# Fitting a minibinder to a Fusobacterium Panacea domain

A methionine flanked by a tryptophan and a tyrosine marks this site on the antitoxin SocA-like Panacea domain-containing protein from Fusobacterium. A 73-residue minibinder lays two helices across that loop and the aromatic side chains around it. All structures and binding effects here are computed predictions, not experimental results.

Target sequence: MSNLDKICSLIFYKDNNISNLVLQKLLYFIQAYSLVKYGKEAFTEEIEAWMYGPVVPEAYYNVKNNNNFYKNNDYQMLDEKTSGIVEEVVDVFGKINPFVLVDLTHSYSPWKNAWENIGWNAIIDTKDIAEYHRERGNENNGSIF

Starting binder: MSELEKFIKDYLDKFAKEAQKKFRKFFDKAKKKNGGDEDSDEVKAVQKAYIEFEEEMVDLQEKLVDAVRKAEQ

Backbone model:
């Protein structure tokens, strides 16, 4: 059982009706936050650049194929540090307008550079995510988003 | 990637961007009409339609690219 499975389980526990689009944006924010705060990935699965922003294809298709795939108790096995990140990201971004979430992730260079230089399905390098959001925090009074 | 596959991807990307702009305008109009309330039924209907549109665009792109690749084998 992957950390991605546990993270998605926690997200659906906090918001049972979250859309697949919003889920993917929350996963990007969770990964970025973990990389900046703890210097490590929250999950190891790849993040790709899609037309509507960053997507974790494994999670995308699991939900697309079974809307209830993550509606379980797997979140109970997630470590405390990662759980804390997930809860904070869901609380801040989980009810935000999906147009805003897409615009935000489009404005960040990790998605933009992958999309513009390689295109559809380009892998977004976690080093780029970490570097960009760390610098954003330095220039934006600690706000990495 | 063939010229046909590239055309399909570029066209769908352009169409999706244009549609997103129009959905955003409908969202802003619905929100203003409802006093800024993003939880109103009208605003929620626009959000739902946008989410469904995005999912269908992904499905369409995958279907068309697959068909072109099979035809060009």
């Amino acid at each position: 059982m992957s950390n991605l499975d546990k993270i998605c389980s926690l997200i659906f526990y906090k918001d049972n009706n979250i859309s697949n689009l919003v889920l993917q944006k929350l996963l990007y924010f969770i990964q970025a936050y973990s990389l900046v705060k703890y210097g490590k990935e929250a999950f190891t699965e790849e993040i790709e650049a899609w037309m509507y922003g960053p997507v974790v294809p494994e999670a995308y298709y699991n939900v697309k194929n079974n809307n209830n795939f993550y509606k379980n108790n797997d979140y109970q096995m997630l470590d405390e540090k990662t759980s804390g990140i997930v809860e904070e990201v869901v609380d801040v971004f989980g009810k935000i307008n999906p147009f805003v979430l897409v615009d935000l992730t489009h404005s960040y260079s990790p998605w933009k550079n992958a999309w513009e230089n390689i295109g559809w399905n380009a892998i977004i390098d976690t080093k780029d995510i970490a570097e960009y959001h760390r610098e954003r925090g330095n220039e934006n009074n600690g706000s990495i988003f | 990637m063939s010229e046909l596959e590239k055309f399909i991807k570029d066209y769908l990307d352009k169409f999706a961007k244009e549609a997103q702009k129009k959905f955003r305008k409908f969202f802003d109009k619905a929100k203003k009409k409802n006093g800024g309330d993003e939880d109103s039924d009208e605003v929620k209907a626009v959000q739902k339609a946008y989410i469904e549109f995005e999912e269908e665009m992904v499905d369409l792109q995958e279907k068309l690219v697959d068909a072109v690749r099979k035809a060009e084998q």

Each mutant is built on, and compared with, the working design, meaning the best so far.

## The Met51 loop and its surroundings

Before D13Y and A16L go on the order sheet, do they hurt binding? No, they are predicted to be essentially neutral, and neither is kept. On the binder's first helix, Asp13 touches the target's Trp115, and tyrosine extends that reach to Met51 and Trp111. Leu16 meets target Met51 and Tyr52, just as alanine does. The added bulk brings no evident reward.

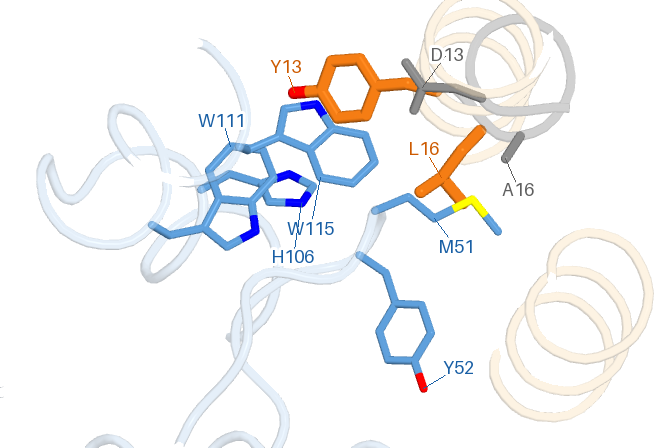
D13Y and A16L beside target Met51, Tyr52, Trp111 and Trp115, with old side chains gray, new ones orange and target residues blue. These views use one predicted model apiece and draw its polar contacts as dashes; some don't hold up in repeat predictions, and the text doesn't count them.

What is the binding consequence of K17F with E38H? Predicted binding is reduced, so the working design stands. Binder Lys17, on the first helix, has no steady partner, and loop residue Glu38 only grazes target Asn97. The mutant cannot be placed reliably, and those sparse contacts do not explain why.

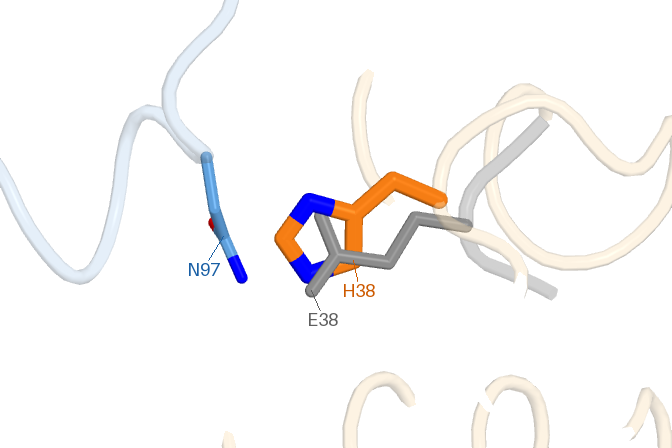
E38H near target Asn97, with the mutant laid onto the earlier design's pose.

Would V58M with Q61I bind weaker than the working design, or stronger? Probably neither: the predictions are roughly equal, and the swaps are dropped. On the binder's second helix, Met58 adds target Tyr52 and Tyr60 to valine's Trp50 contact, while Ile61 adds target Met51 to glutamine's Trp120. Binder Glu62 loses its hydrogen bond to target Tyr61, which may offset the extra packing.

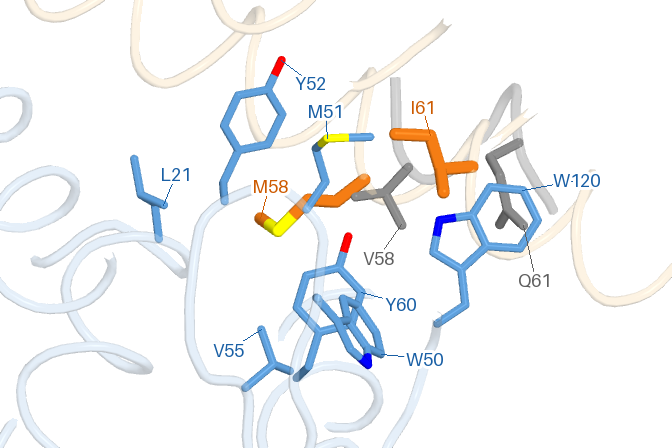
V58M and Q61I among target Trp50, Met51, Tyr52, Tyr60 and Trp120.

Does D13E with E38I weaken or strengthen the association? It is predicted to do neither, and is set aside. The binder's longer Glu13 stays against target Trp115 and adds a hydrogen bond to it. Binder position 38 remains peripheral, brushing target Lys95 instead of Asn97.

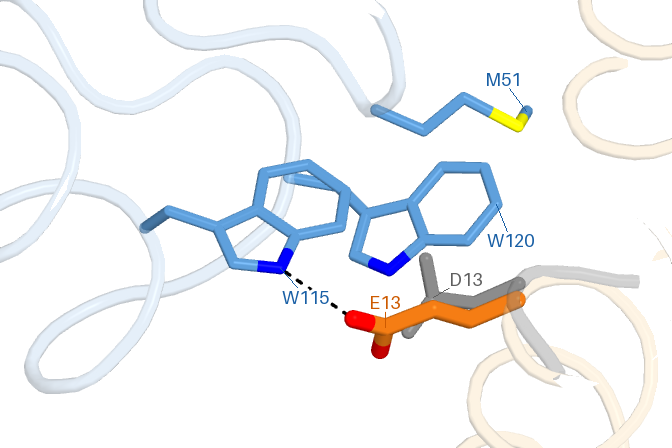
D13E with target Met51, Trp115 and Trp120.

## Between Phe99 and Trp50

Will F23S and I51V let the binder engage more strongly? No, it is expected to engage about as strongly, so neither stays. Binder Ser23 still touches target Phe99, suggesting that the first helix needs no aromatic ring here. On the second helix, Val51 retains isoleucine's contact with target Ser19 and adds Leu21.

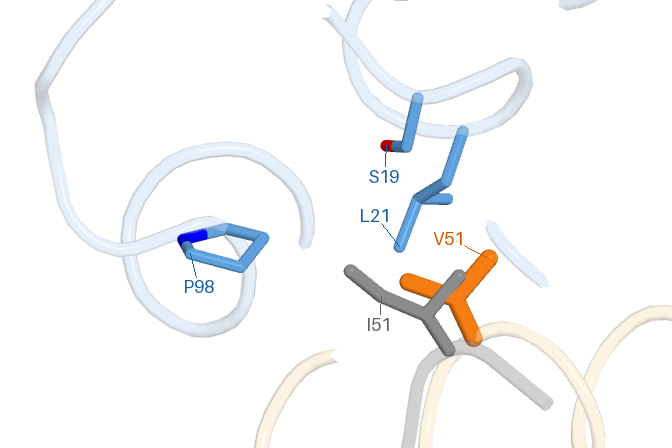
I51V beside target Ser19, Leu21 and Pro98.

Would ordering F23M with V58I cost any binding? No, predicted binding improves greatly, and this becomes the working design. Binder Met23 takes over phenylalanine's contact with target Phe99. Where Val58 meets only target Trp50, Ile58 also reaches Leu21, Met51, Tyr52 and Tyr60, and binder Tyr50 and Ile51 settle against target Pro98. Isoleucine plausibly fills this hydrophobic patch better while keeping valine's branched shape, though the two swaps share the credit.

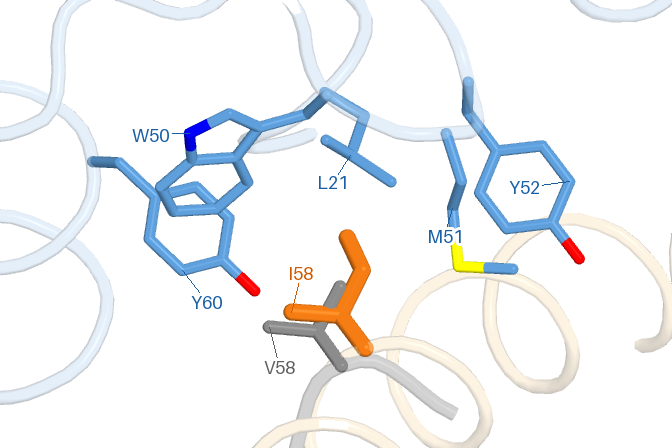
V58I among target Leu21, Trp50, Met51, Tyr52 and Tyr60.

How would you sum up Y50L with I58K? Modelled binding is reduced, and the mutant is discarded. The binder adopts a different pose. Its position 50 leaves target Pro98 and Phe99 for Tyr52, making a backbone hydrogen bond there. Lys58 keeps only Trp50 of isoleucine's target partners, touches Trp120 and hydrogen-bonds to Asn121. A charge may be unwelcome in the hydrophobic patch, but the missing tyrosine could matter too.

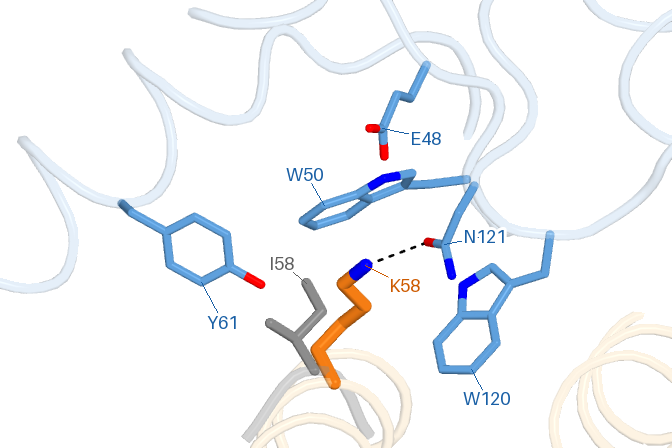
I58K near target Trp50, Trp120 and Asn121, with the old binder laid onto the new pose.

Is I58V with Q61E likely to bind weaker or stronger? Much weaker, by prediction, so both are rejected. Binder Val58 holds target Trp50 and Tyr60 but releases Leu21, Met51 and Tyr52. Glu61 keeps glutamine's contact with target Trp120 and adds Met51. Thinner packing and a carboxylate among nonpolar groups are both plausible costs.

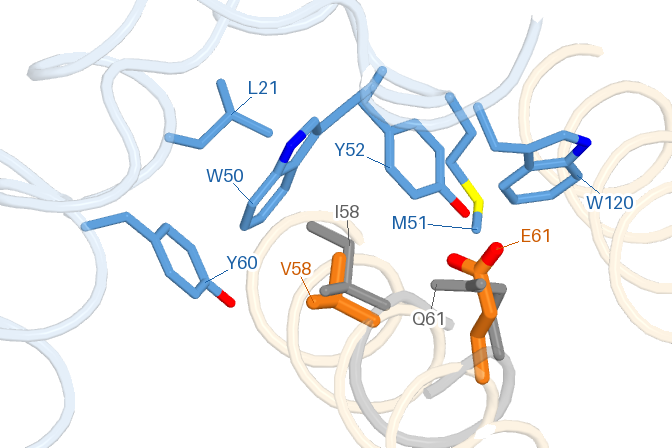
I58V and Q61E with target Leu21, Trp50, Met51, Tyr52, Tyr60 and Trp120.

Do F53L and M57R loosen or tighten the association? They are predicted to loosen it sharply, and are not kept. In the working design's second helix, Phe53 skims target Tyr52, while Met57 rests on target Met51 and Tyr52. The mutant has no dependable pose, perhaps because charged arginine suits that surface poorly.

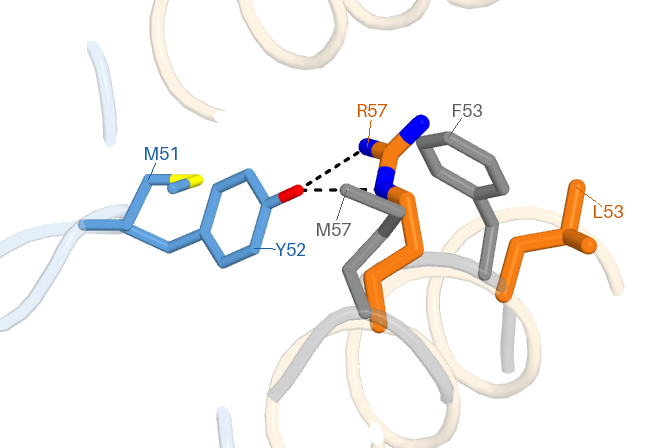
F53L and M57R beside target Met51 and Tyr52.

## Around Trp120 and Tyr52

Will K9Q with E54A give a firmer hold? Yes, predicted binding is stronger, and both enter the working design. Binder Lys9 simply leans on target Trp120, whereas Gln9 hydrogen-bonds to the backbone of Trp115 and Trp120 and touches Trp115 and Gly119. Ala54 keeps glutamate's contact with target Tyr52 but leaves Leu21. Binder Asp13 gains a hydrogen bond to target Trp115, although Ile58 loses target Leu21 and Met51. The new bonds, the removal of a charge from nonpolar surroundings, or both may be responsible.

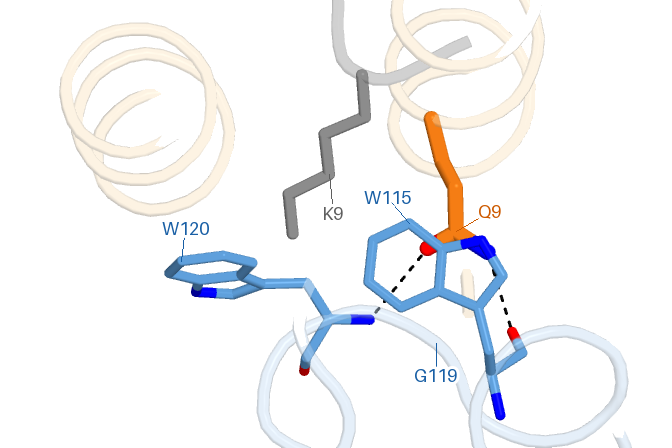
K9Q with target Trp115, Gly119 and Trp120.

Before R24P and A54R are ordered, do they harm binding? Yes, predicted binding suffers badly, and they are dropped. Binder Arg24 normally lies on target Phe99 and forms a salt bridge with Asp103, while Ala54 sits against target Tyr52. No trustworthy pose emerges for the mutant. Proline cannot make that bridge and may kink the first helix, and arginine may crowd position 54.

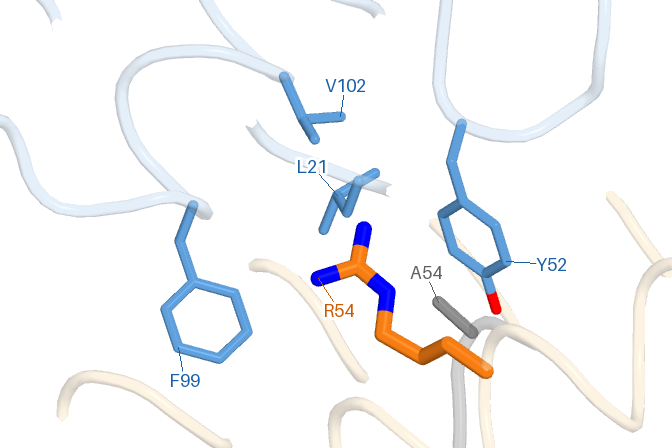
A54R among target Leu21, Tyr52, Phe99 and Val102.

What do L12F and E62L mean for binding? A large predicted reduction, so the working design is unchanged. On the first helix, Phe12 touches target Met51 as leucine does. On the second, Leu62 rests on target Trp50 and Tyr61, giving up glutamate's hydrogen bond to Tyr61 and contact with Trp120. Binder Arg69 also loses its bond to the backbone of target Trp120, so lost polar contacts may contribute.

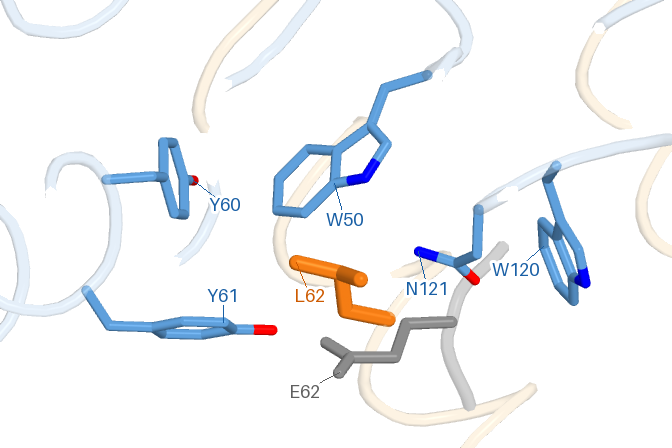
E62L near target Trp50, Tyr61, Trp120 and Asn121.

Would L12G with E62Q come out weaker or stronger? Weaker, the prediction says, and neither is retained. Binder Gly12 nearly loses leucine's contact with target Met51. Gln62 hydrogen-bonds to target Trp120 and Asn121 in place of Tyr61. Glycine's tendency to loosen helices may outweigh these new bonds.

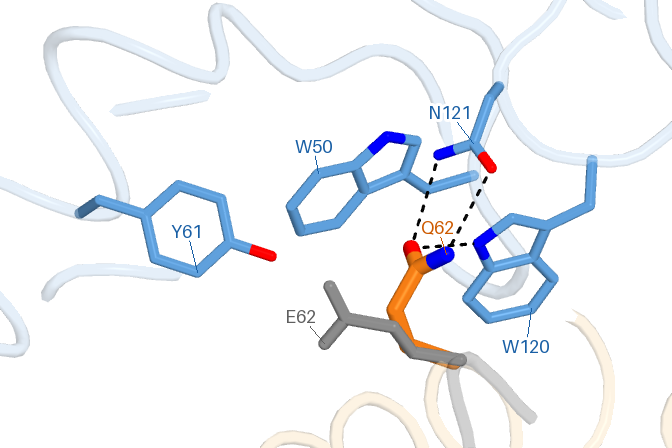
E62Q with target Trp50, Tyr61, Trp120 and Asn121.

Does D13P with E62K weaken or strengthen binding? Neither, as modelled, and the pair is not carried forward. Binder Pro13 touches target Met51 and Trp115 without aspartate's hydrogen bond, and Gln9 also lets go of Trp115. Lys62 stays against target Tyr61 and Trp120 but lacks glutamate's bond to Tyr61. The contacts do not explain this tolerance, which suggests that the Tyr61 bond is dispensable.

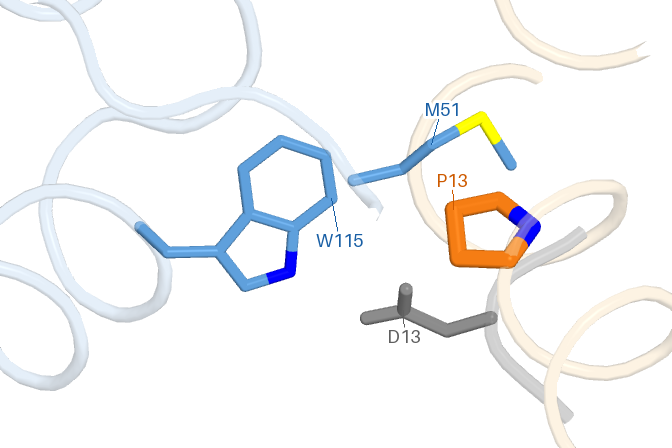
D13P beside target Met51 and Trp115.

Will Q9R and R69Q help the binder engage its target? No, it is expected to engage far less strongly, so both are discarded. Binder Arg9 touches target Trp120 without glutamine's backbone bonds. Near the end of the second helix, Gln69 finds no steady partner, whereas arginine bonds to target Asn121 and the Trp120 backbone. Both helices thus lose ties to the same loop, a likely cause.

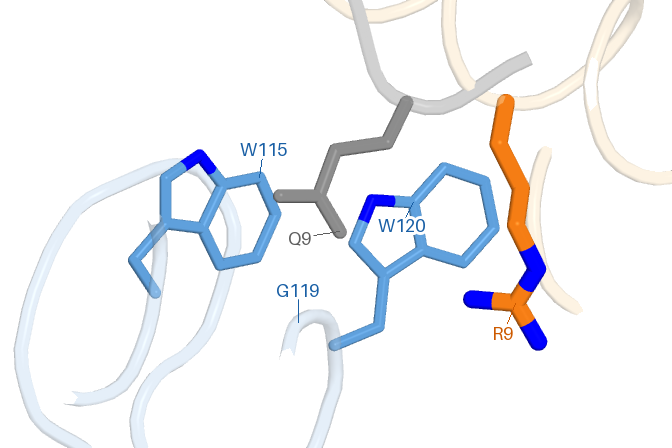
Q9R near target Trp115, Gly119 and Trp120.

If I order I58M with Q61W, does binding suffer? Yes, it is predicted to, and the working design stands. Binder Met58 keeps target Trp50 and Tyr52 but trades Trp120 for Tyr60. Trp61 meets the same target residues as glutamine: Met51, Trp115 and Trp120. Elsewhere, binder Leu12 and Gln20 slip off target Met51 and Phe99 respectively, hinting that the new shapes disturb the wider fit.

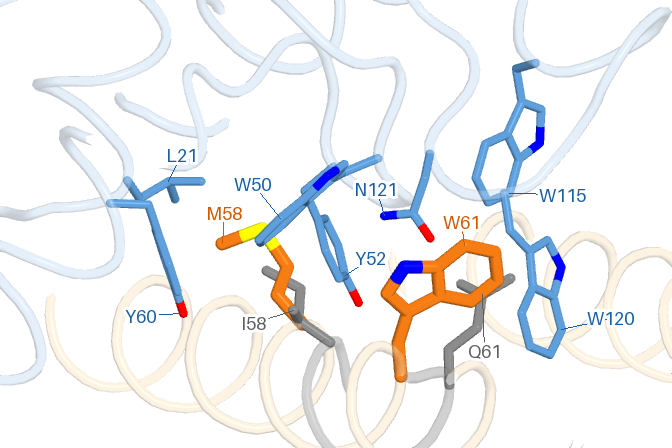
I58M and Q61W among target Trp50, Tyr52, Tyr60, Trp115 and Trp120.

## Along the Phe99 helix

In brief, how do M1E and Y50L affect binding? Computed binding falls steeply, and neither is kept. At the binder's tip, Glu1 loses methionine's contact with target Gly119. Binder Tyr50 spans target Tyr52, Pro98 and Phe99, while leucine reaches only Phe99. Both mutants containing Y50L fare poorly, suggesting that the broad ring matters, though neither tests it alone.

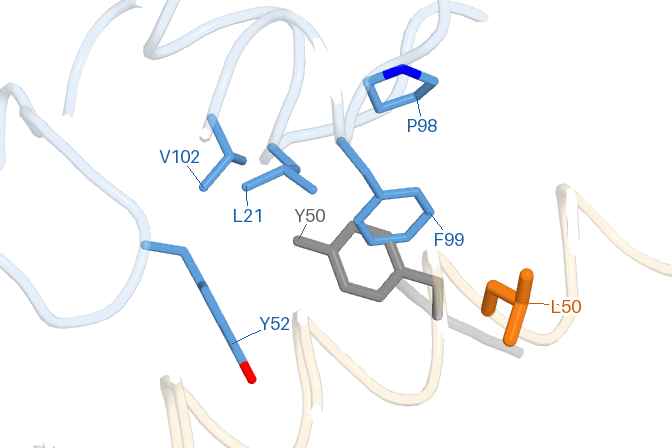
Y50L with target Tyr52, Pro98 and Phe99.

Would Q20H with Q61M bind weaker than the working design, or stronger? Stronger, by prediction, and both are adopted. On the binder's first helix, His20 preserves glutamine's contact with target Phe99 and hydrogen bond to Asp103, and adds packing against Val102 and Asp103. Binder Met61 keeps target Met51 and Trp120 but leaves Trp115, while Ile58 regains target Met51. A ring that both packs and bonds may help, as may a flexible nonpolar chain at 61.

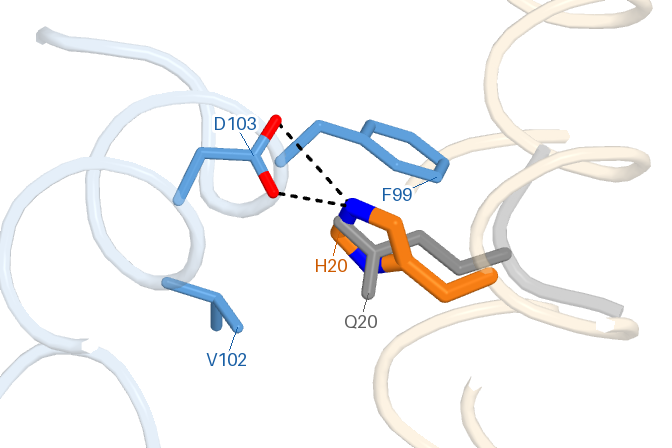
Q20H beside target Phe99, Val102 and Asp103.

## The whole interface

That mutant is the best overall, carrying K9Q, Q20H, F23M, E54A, V58I and Q61M. Its interface is confidently modelled, and its predicted binding is far better than the starting binder's.

Final binder: MSELEKFIQDYLDKFAKEAHKKMRKFFDKAKKKNGGDEDSDEVKAVQKAYIEFAEEMIDLMEKLVDAVRKAEQ

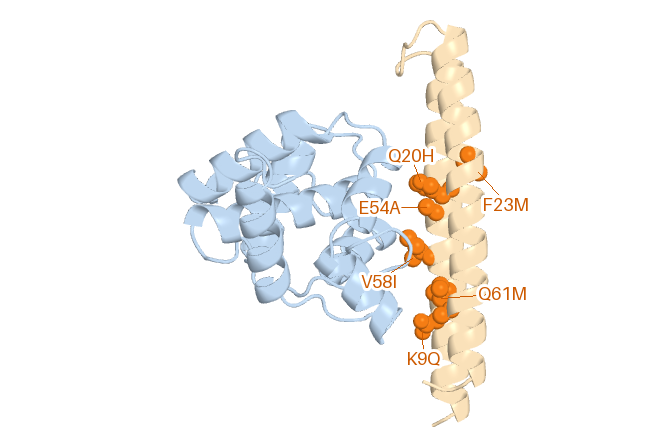
The final complex, with the target pale blue, the binder pale orange and side chains that differ from the start as orange spheres.

So what does this target want from a binder? The swaps come in pairs, so single-position preferences are inferences. Over the target's Trp50, Met51 and Tyr52, the predictions favor a nonpolar binder face: branched Ile58, flexible Met57 and Met61, and small Ala54. Around target Phe99, they favor the binder's aromatic Tyr50, with His20 and Arg24 combining packing with polar bonds to target Asp103. At the target's Trp120 loop, they favor hydrogen-bonding binder residues, Gln9 and Arg69. Binder positions 13 and 23 appear permissive.

The predictions argue against charges at binder positions 54, 57, 58 and 61, leucine at 50, proline at 24 and glycine at 12. Larger side chains that simply touch more of the target are no guarantee of better predicted binding.